Biochemist: The target is a homing endonuclease LAGLIDADG domain-containing protein from Chloroflexota.

Target sequence: MKHTHEDKPKTSGISDFDLGYIMGIIVGEGSFTGDWRNPCLQIKLHQRDLAVLEFLQNALGGKIYGPYHHGDRHYSMWILRGDELDQAVDLFVRHLPPSHRRSQFLAWLAKYAQWSERYADYLRPTNNPESIS

Starting binder sequence: SLADGLSEEEAQEFYKELSNRMWAAADELIERYQPDDPADFARRSGLGPDSPEYRLYAAWHRQVFPGESTEEDAADVAAYFESQ

Predicted structure:
Amino acid sequence: MKHTHEDKPKTSGISDFDLGYIMGIIVGEGSFTGDWRNPCLQIKLHQRDLAVLEFLQNALGGKIYGPYHHGDRHYSMWILRGDELDQAVDLFVRHLPPSHRRSQFLAWLAKYAQWSERYADYLRPTNNPESIS
Amino acid sequence: SLADGLSEEEAQEFYKELSNRMWAAADELIERYQPDDPADFARRSGLGPDSPEYRLYAAWHRQVFPGESTEEDAADVAAYFESQ
């Protein structure tokens, strides 16, 4: 199975400003999840902030689900998985700043490294840039 | 387990494929019925908790809310594709 959704990764065209904005969104709202073998990243936002989810979709790929009506809240979700998530993980390894979210990201990476050489490579010291510590 | 008799590499590929198929099938059910949750899925589709479609959607829903599915969910997903 090929890793790309298109012939080139979506992440190759992200400006420094947009990259910083993305990392801030992930720190604040990111949820690193998954199923029995496949990692997943999701963000829930109120429907009034749908434009933020559309920005993430345009920058990183993924799909928007919703709107949902759980209790009194109306929200939508952006969900990133598969090859598009694998490409974004390279950005998170390099750029997700020191935070509780980065700690969650690293634990999640270690979990799914059991089933992904790509993820395991990020955890090996010789391939692990100083930004992971 | 569902992967009994498979090598480690075969089991990894089996579960990876099963997950991809679950997401594709869930997307089709979501497009068709637009459910908020499994109870709403049952109301809109007329398919109860014992149906393969309900069990597949519920497995997907548990991954998304609260964010992780289990080996029992994988069994429900596999059963769905055996029923198709």

Every structure and binding effect discussed here comes from computation, not from measurement.

First trial: Ser19His + Asp36Pro. On the binder's first helix, Ser19 hydrogen-bonds to the target's Asp35 and Asn38 and touches its Trp36. Asp36, in a binder loop, makes a backbone hydrogen bond to the target's His70. Would this variant be a stronger or a weaker candidate for binding the target?

Structural biologist: Much weaker, it seems, so the starting design remains the running best. The model finds no placement it trusts, so there are no new contacts to read. Histidine is far bulkier than serine, and proline stiffens a loop. Either could be to blame, and the trial can't separate them.

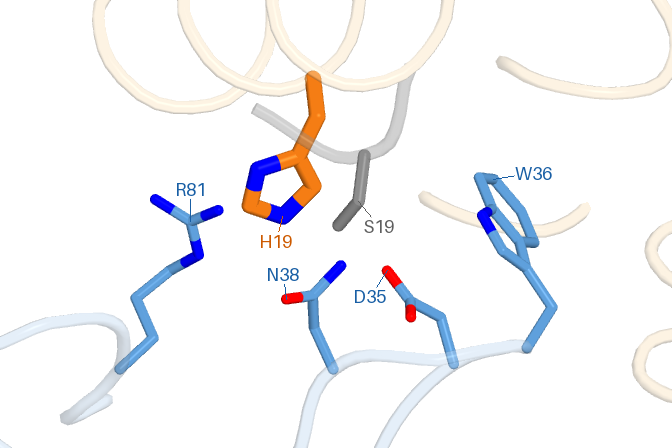
Close-up of Ser19His laid onto the earlier design's pose, with the old side chain gray, the new one orange and the target's Asp35, Trp36, Asn38 and Arg81 blue. The close-ups each come from a single predicted structure, whose polar contacts are dashed; the discussion ignores those that don't recur across predictions.

Biochemist: Next, Tyr15Glu + Trp23Ser, both on helix 1. Tyr15 lies against the target's Trp36 and Arg37, with a backbone hydrogen bond to Trp36. Trp23 covers the target's Tyr65, Ile79 and Arg81. I'm worried this might wreck binding. Should I be?

Structural biologist: Yes, binding is predicted to worsen, and the running best stands. Glu15 still reaches Trp36 and Arg37, but Ser23 keeps only a hydrogen bond to Arg81. Two aromatic side chains have gone, and losing the broad tryptophan surface probably hurts, though the two replacements came together.

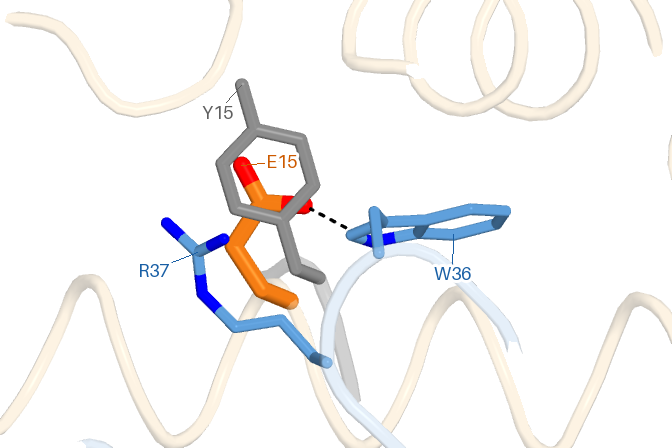
Close-up of Tyr15Glu with the target's Trp36 and Arg37.

Biochemist: Now Asp27His + Asp36Glu. Asp27, on helix 1, forms a salt bridge with the target's Lys63 and a hydrogen bond to its Tyr65. Asp36 holds His70 through its backbone. Is this pair likely to make the binder stickier toward the target?

Structural biologist: No, likely unchanged, so neither replacement is kept. His27 gives up the salt bridge but touches Tyr65 and hydrogen-bonds to the target's Tyr68. Glu36 keeps the backbone bond and adds contact with His69. The new contacts may offset the lost charge pairing.

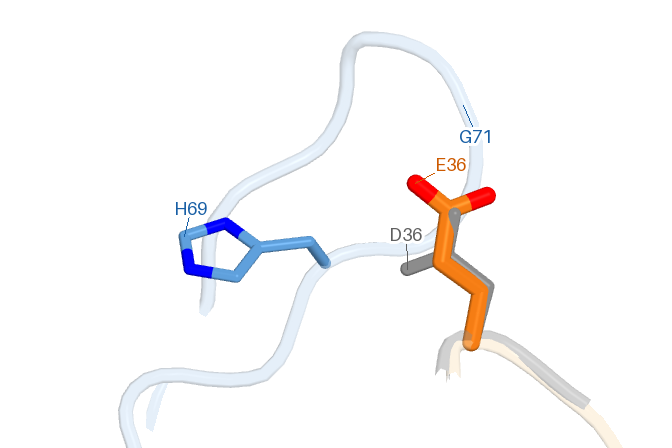
Close-up of Asp36Glu, the old binder laid onto the new pose, with the target's His69 and Gly71.

Biochemist: Ala74Trp, on helix 4. Ala74 is a small side chain resting on the target's Trp36. Identify the impact on the binding strength of this binder.

Structural biologist: Predicted binding strength is about the same, and the running best keeps Ala74. Trp74 touches the target's Asp35 instead, while the binder's Leu18 and Met22 lose their contact with Trp36 and Gln63 loses Gly34. The added bulk probably gains in one place what it costs in another.

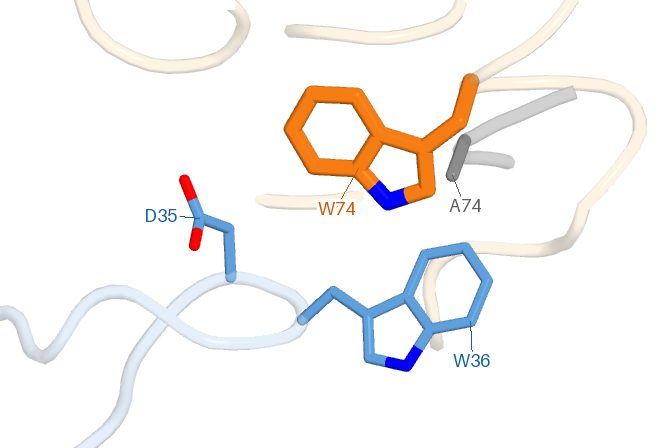
Close-up of Ala74Trp with the target's Asp35 and Trp36.

Biochemist: Trp23Ile + Val64Glu. Trp23 still covers Tyr65, Ile79 and Arg81; Val64, on helix 3, meets the target's Met77 and Ile79. Stronger or weaker as a candidate?

Structural biologist: Much weaker, it seems, and the running best is unchanged. Again the model cannot settle on a reliable pose, so the new contacts are unknown. A charged glutamate facing greasy Met77 and Ile79 is a likely problem, but the loss of tryptophan may share the blame.

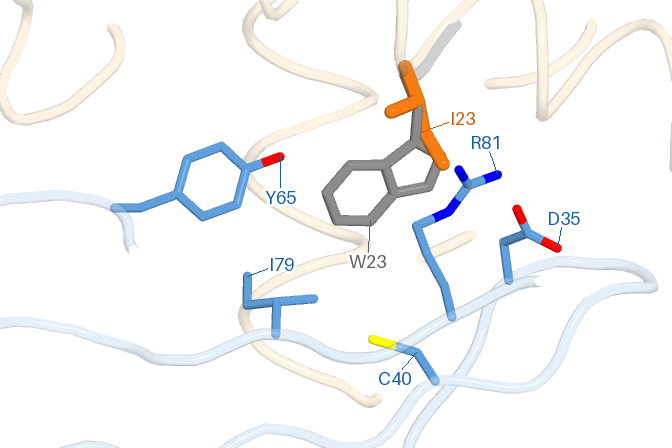
Close-up of Trp23Ile laid onto the earlier design's pose, with the target's Asp35, Cys40, Tyr65, Ile79 and Arg81.

Biochemist: Lys16Ser, on helix 1. Lys16 only grazes the target's Asn38. Might this replacement wreck binding?

Structural biologist: No, it seems to leave binding alone, and Lys16 stays in the running best. Ser16 hydrogen-bonds to Asn38 through both backbone and side chain, yet the prediction hardly moves. Perhaps these polar contacts add little beyond what water already offers.

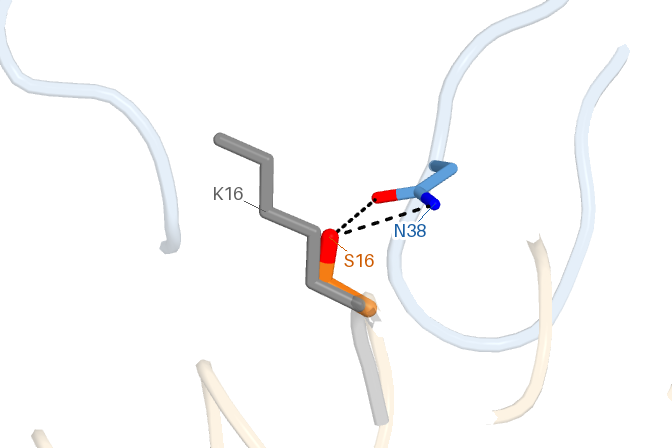
Close-up of Lys16Ser with the target's Asn38.

Biochemist: Gln63Arg, on helix 3. Gln63 merely rests against the target's Gly34. Is arginine likely to make the binder stickier?

Structural biologist: Yes, likely stickier, and Arg63 joins the running best. It forms a salt bridge with the target's Asp35, hydrogen-bonds to Gln42 and the backbone of Gly34, and touches Cys40. The positive charge probably suits Asp35. Nearby, the salt bridge to the target's Arg37 passes from the binder's Glu71 to its Glu8.

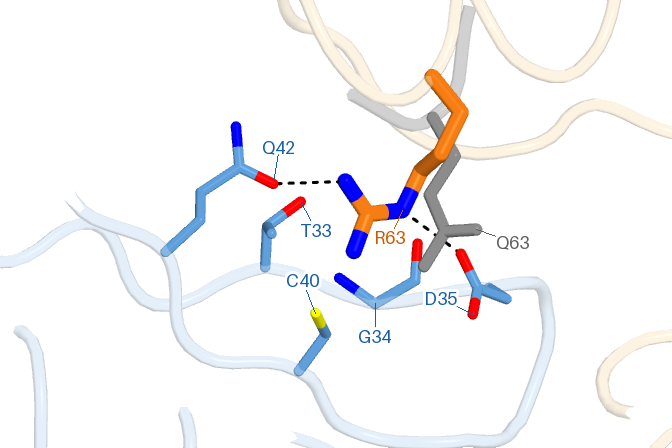
Close-up of Gln63Arg with the target's Thr33, Gly34, Asp35, Cys40 and Gln42.

Biochemist: On that new background, Tyr15Met + Leu18Lys. Tyr15 touches Trp36 and Arg37 and now makes its backbone hydrogen bond to Asn38; Leu18, also on helix 1, lies on Trp36. Identify the impact on binding strength.

Structural biologist: Predicted binding strength decreases, so the running best keeps Tyr15 and Leu18. Both newcomers hold the same contacts, but the binder's Ser19, Gly67 and Ser69 lose theirs with Arg81, Thr33 and Asp35. Losing an aromatic ring, or swapping a greasy side chain for a charged one, could explain it.

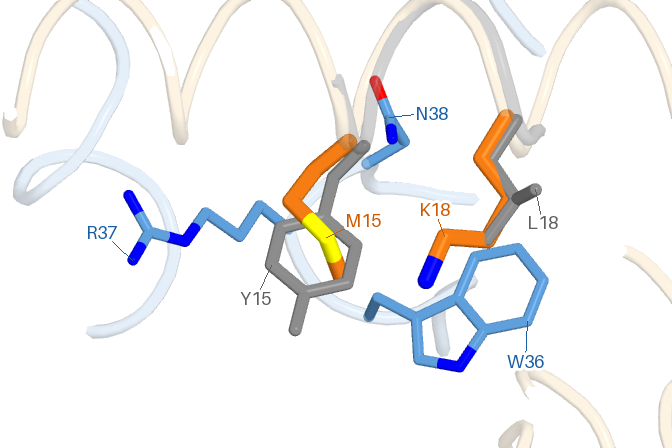
Close-up of Tyr15Met and Leu18Lys with the target's Trp36, Arg37 and Asn38.

Biochemist: Arg55Leu + Ala74Val. Arg55, on helix 3, has no lasting contact with the target; Ala74 sits on Trp36. Stronger or weaker?

Structural biologist: Neither; it seems equivalent, and the running best is retained. Leu55 also finds no partner, and Val74 still rests on Trp36. Valine is only modestly larger than alanine, so a small effect is unsurprising.

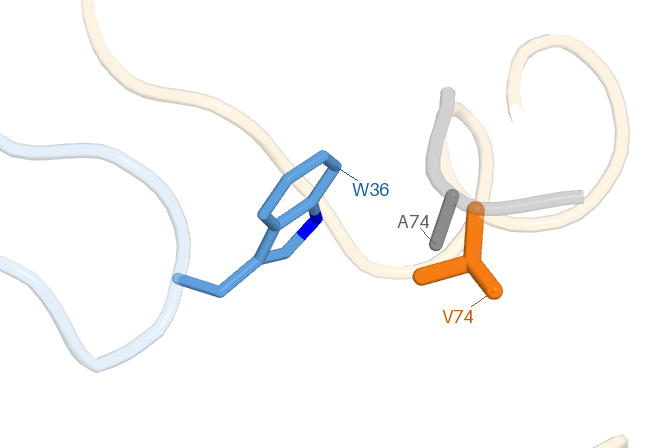
Close-up of Ala74Val with the target's Trp36.

Biochemist: Glu8Asp + Asn20Gln, both on helix 1. Glu8 has the salt bridge with Arg37, and Asn20 hydrogen-bonds to the target's Arg81. Should I worry about this pair?

Structural biologist: No, it seems to leave binding alone, though the running best keeps Glu8 and Asn20. Asp8 only just reaches Arg37, probably because it is shorter, and Gln20 has no stable contact. Neither lost interaction appears critical in this model.

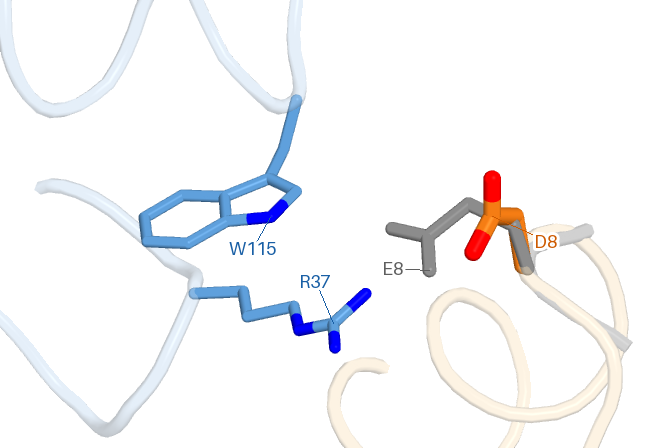
Close-up of Glu8Asp with the target's Arg37 and Trp115.

Biochemist: Glu8Arg + Gln12Glu. Besides Glu8's salt bridge, this affects Gln12 on helix 1, which touches the target's Trp115 and hydrogen-bonds to its backbone. Is the binder likely to become stickier?

Structural biologist: No, likely less sticky; the running best does not change. Arg8 has slight contact with the target's Gln114 and Glu117, and Glu12 has little left with Trp115. Arginine puts a positive charge near the target's own Arg37, a plausible source of repulsion, but Gln12Glu may contribute.

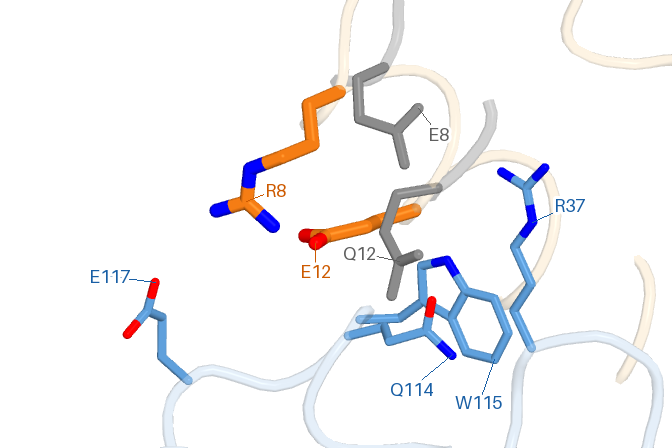
Close-up of Glu8Arg and Gln12Glu with the target's Arg37, Gln114, Trp115 and Glu117.

Biochemist: Val64Ile + Ala74Gly. Val64 touches Met77 and makes a backbone hydrogen bond to Gln42; Ala74 is still on Trp36. Identify the impact on binding strength.

Structural biologist: Predicted binding strength is essentially unaffected, so both original residues stay. Ile64 keeps those contacts and adds a backbone hydrogen bond to the target's Lys44, while Gly74 has little hold on Trp36. Isoleucine is as greasy as valine, which probably makes it an easy substitute.

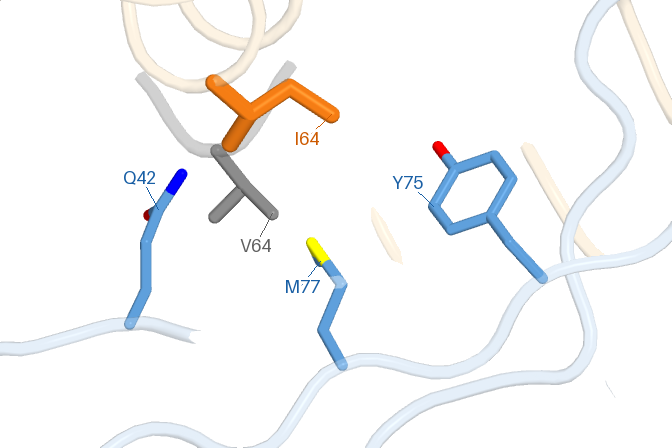
Close-up of Val64Ile with the target's Gln42, Tyr75 and Met77.

Biochemist: Arg55Leu by itself, at the position with no lasting contact. Stronger or weaker?

Structural biologist: Neither; it seems equivalent, and Arg55 stays in the running best. Leu55 has no target contact either. A residue this far from the target probably has little direct say in binding.

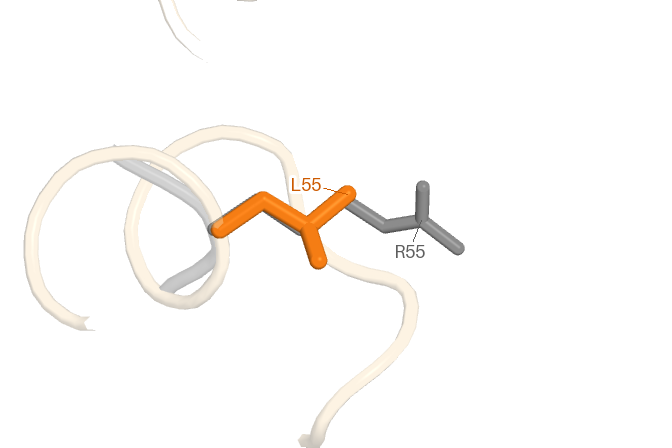
Close-up of Arg55Leu, with no target residue close enough to be drawn.

Biochemist: Ala74Val by itself, again at the contact with Trp36. Any reason to fear for binding?

Structural biologist: No, binding is predicted to hold steady, and the running best keeps Ala74. Val74 remains on Trp36, and the binder's Gln12 gains a hydrogen bond to Arg37. The slightly larger side chain seems to fit without a clear benefit of its own.

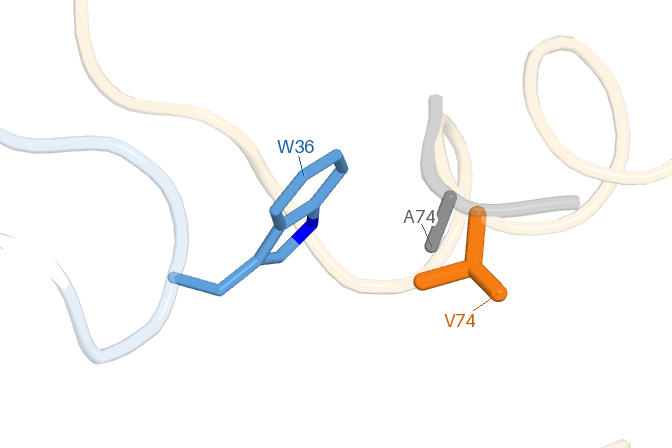
Close-up of Ala74Val with the target's Trp36.

Biochemist: Asn20Asp, where Asn20 hydrogen-bonds to Arg81. Is it likely to make the binder stickier?

Structural biologist: No, likely unchanged, so Asn20 remains. Asp20 forms a salt bridge with Arg81, a sensible match of charges. One polar partnership has replaced another, apparently for no net gain.

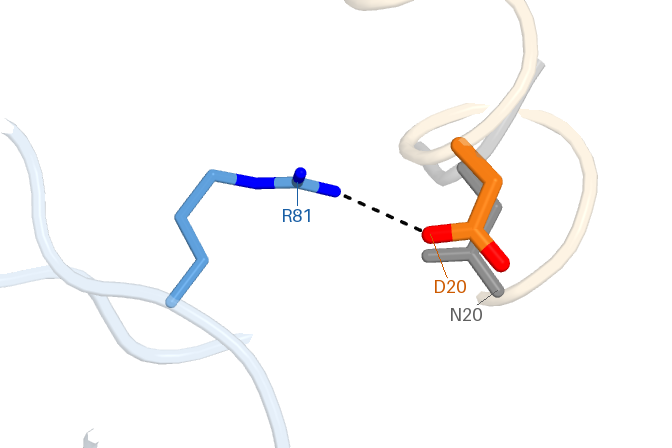
Close-up of Asn20Asp with the target's Arg81.

Biochemist: Asp27Glu + Arg63Tyr. Asp27 pairs with Lys63 and Tyr65, while Arg63 has its salt bridge to Asp35 and hydrogen bonds to Gly34 and Gln42. What is the impact on binding strength?

Structural biologist: Predicted binding strength drops sharply, and the running best keeps Asp27 and Arg63. Glu27 retains its salt bridge and hydrogen bond. Tyr63 still touches Gly34, Asp35 and Cys40 but loses every polar link. The missing positive charge is a likely cause, though Asp27Glu can't be cleared.

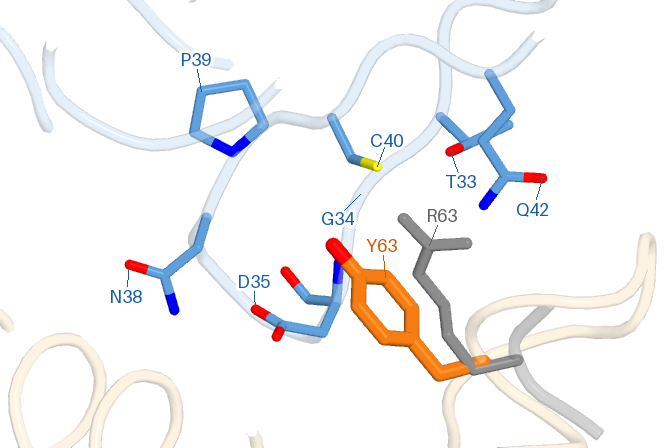
Close-up of Arg63Tyr with the target's Thr33, Gly34, Asp35, Asn38, Pro39, Cys40 and Gln42.

Biochemist: Tyr15Phe + Val77Met. Tyr15 has its usual contacts with Trp36, Arg37 and Asn38; Val77, on helix 4, just brushes Trp36. Stronger or weaker?

Structural biologist: Weaker, it seems, and neither replacement is adopted. Phe15 keeps all of Tyr15's contacts and Met77 sits more firmly on Trp36, so the contacts don't explain the drop. Phenylalanine lacks tyrosine's hydroxyl, which may matter, but Met77 could also be responsible.

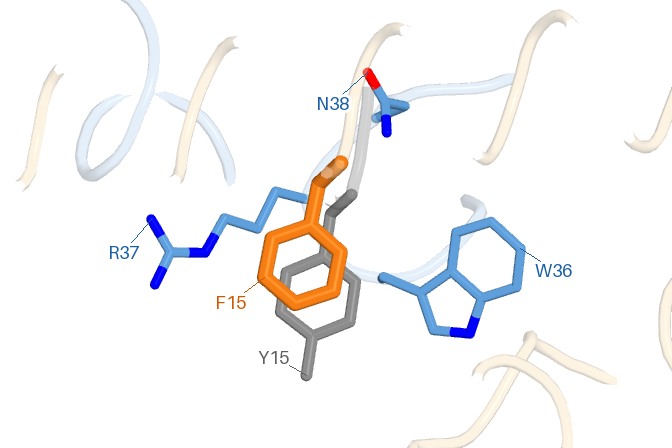
Close-up of Tyr15Phe with the target's Trp36, Arg37 and Asn38.

Biochemist: Phe65Leu, on helix 3. Phe65 nestles among the target's Tyr68, His70, Tyr75 and Met77. Might losing it wreck binding?

Structural biologist: Yes, binding is predicted to worsen, and Phe65 stays. Leu65 makes only glancing contact with Lys44 and Tyr75. Here a single replacement isolates the effect: leucine is smaller and has no aromatic ring, so it probably fills this largely aromatic patch poorly.

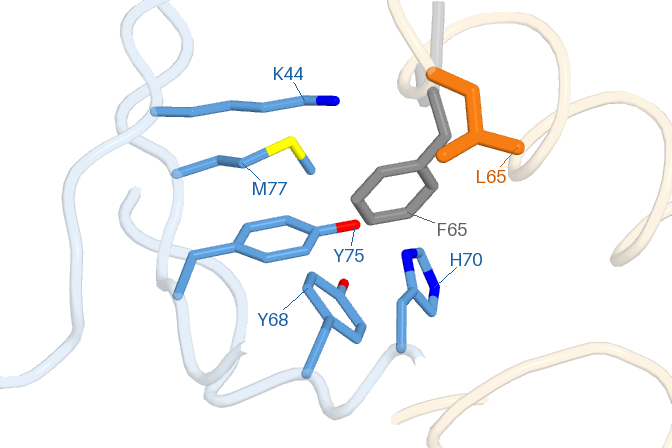
Close-up of Phe65Leu with the target's Lys44, Tyr68, His70, Tyr75 and Met77.

Biochemist: Pro66Asp + Ala74Val. Pro66, at the end of helix 3, has no lasting target contact; Ala74 rests on Trp36. Is this pair likely to make the binder stickier?

Structural biologist: Yes, likely stickier, and both replacements enter the running best beside Arg63. Asp66 touches nothing lasting, and Val74 stays on Trp36. Elsewhere, the binder's Glu68 gains a hydrogen bond to the target's Tyr112 and Val77 settles on Trp36, while other contacts disappear. Since Ala74Val alone looked neutral, the gain points to Pro66Asp or to the combination; the contacts don't say why.

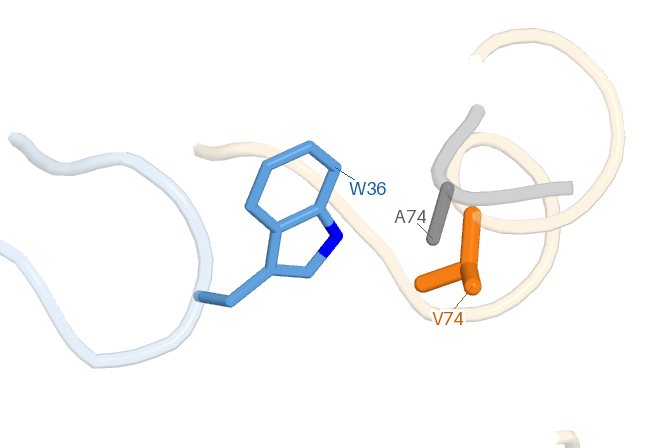
Close-up of Ala74Val with the target's Trp36.

Biochemist: Which design finishes as the overall best?

Structural biologist: The one carrying Gln63Arg + Pro66Asp + Ala74Val, predicted to be a far better binder than the start.

Final binder sequence: SLADGLSEEEAQEFYKELSNRMWAAADELIERYQPDDPADFARRSGLGPDSPEYRLYAAWHRRVFDGESTEEDVADVAAYFESQ

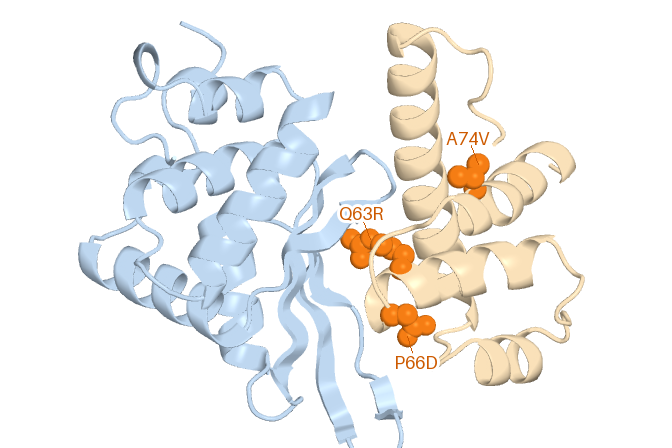
The whole final complex, with the target pale blue, the binder pale orange and the side chains that differ from the start shown as orange spheres.

Biochemist: So what does this target want from a binder?

Structural biologist: The predictions favor a long, positively charged side chain at position 63, facing the target's Asp35, and a large aromatic at 65, among Tyr68, His70, Tyr75 and Met77. Those two have the clearest support, each from a single replacement.

Tyrosine at 15 and tryptophan at 23 also look valuable. Every change there came in a weaker pair, so the case is suggestive. Leu18, against Trp36, is similar: its one change, to lysine, was also in a weaker pair. Position 64 accepts valine or isoleucine; glutamate appeared only in a failed pair.

Biochemist: Where is there freedom, and what should be avoided?

Structural biologist: Position 74 tolerates anything from glycine to tryptophan, 20 accepts several polar residues, and 16 and 55 tolerate change. Position 27 seems to accept aspartate or histidine, with glutamate unresolved. Aspartate at 66 is worth keeping with valine at 74, though its own effect is untested.

The predictions advise against arginine at 8, near the target's Arg37, and against histidine at 19 or proline at 36, though each of these was tried only in a pair. They also caution against counting contacts: several new hydrogen bonds and salt bridges brought no predicted gain.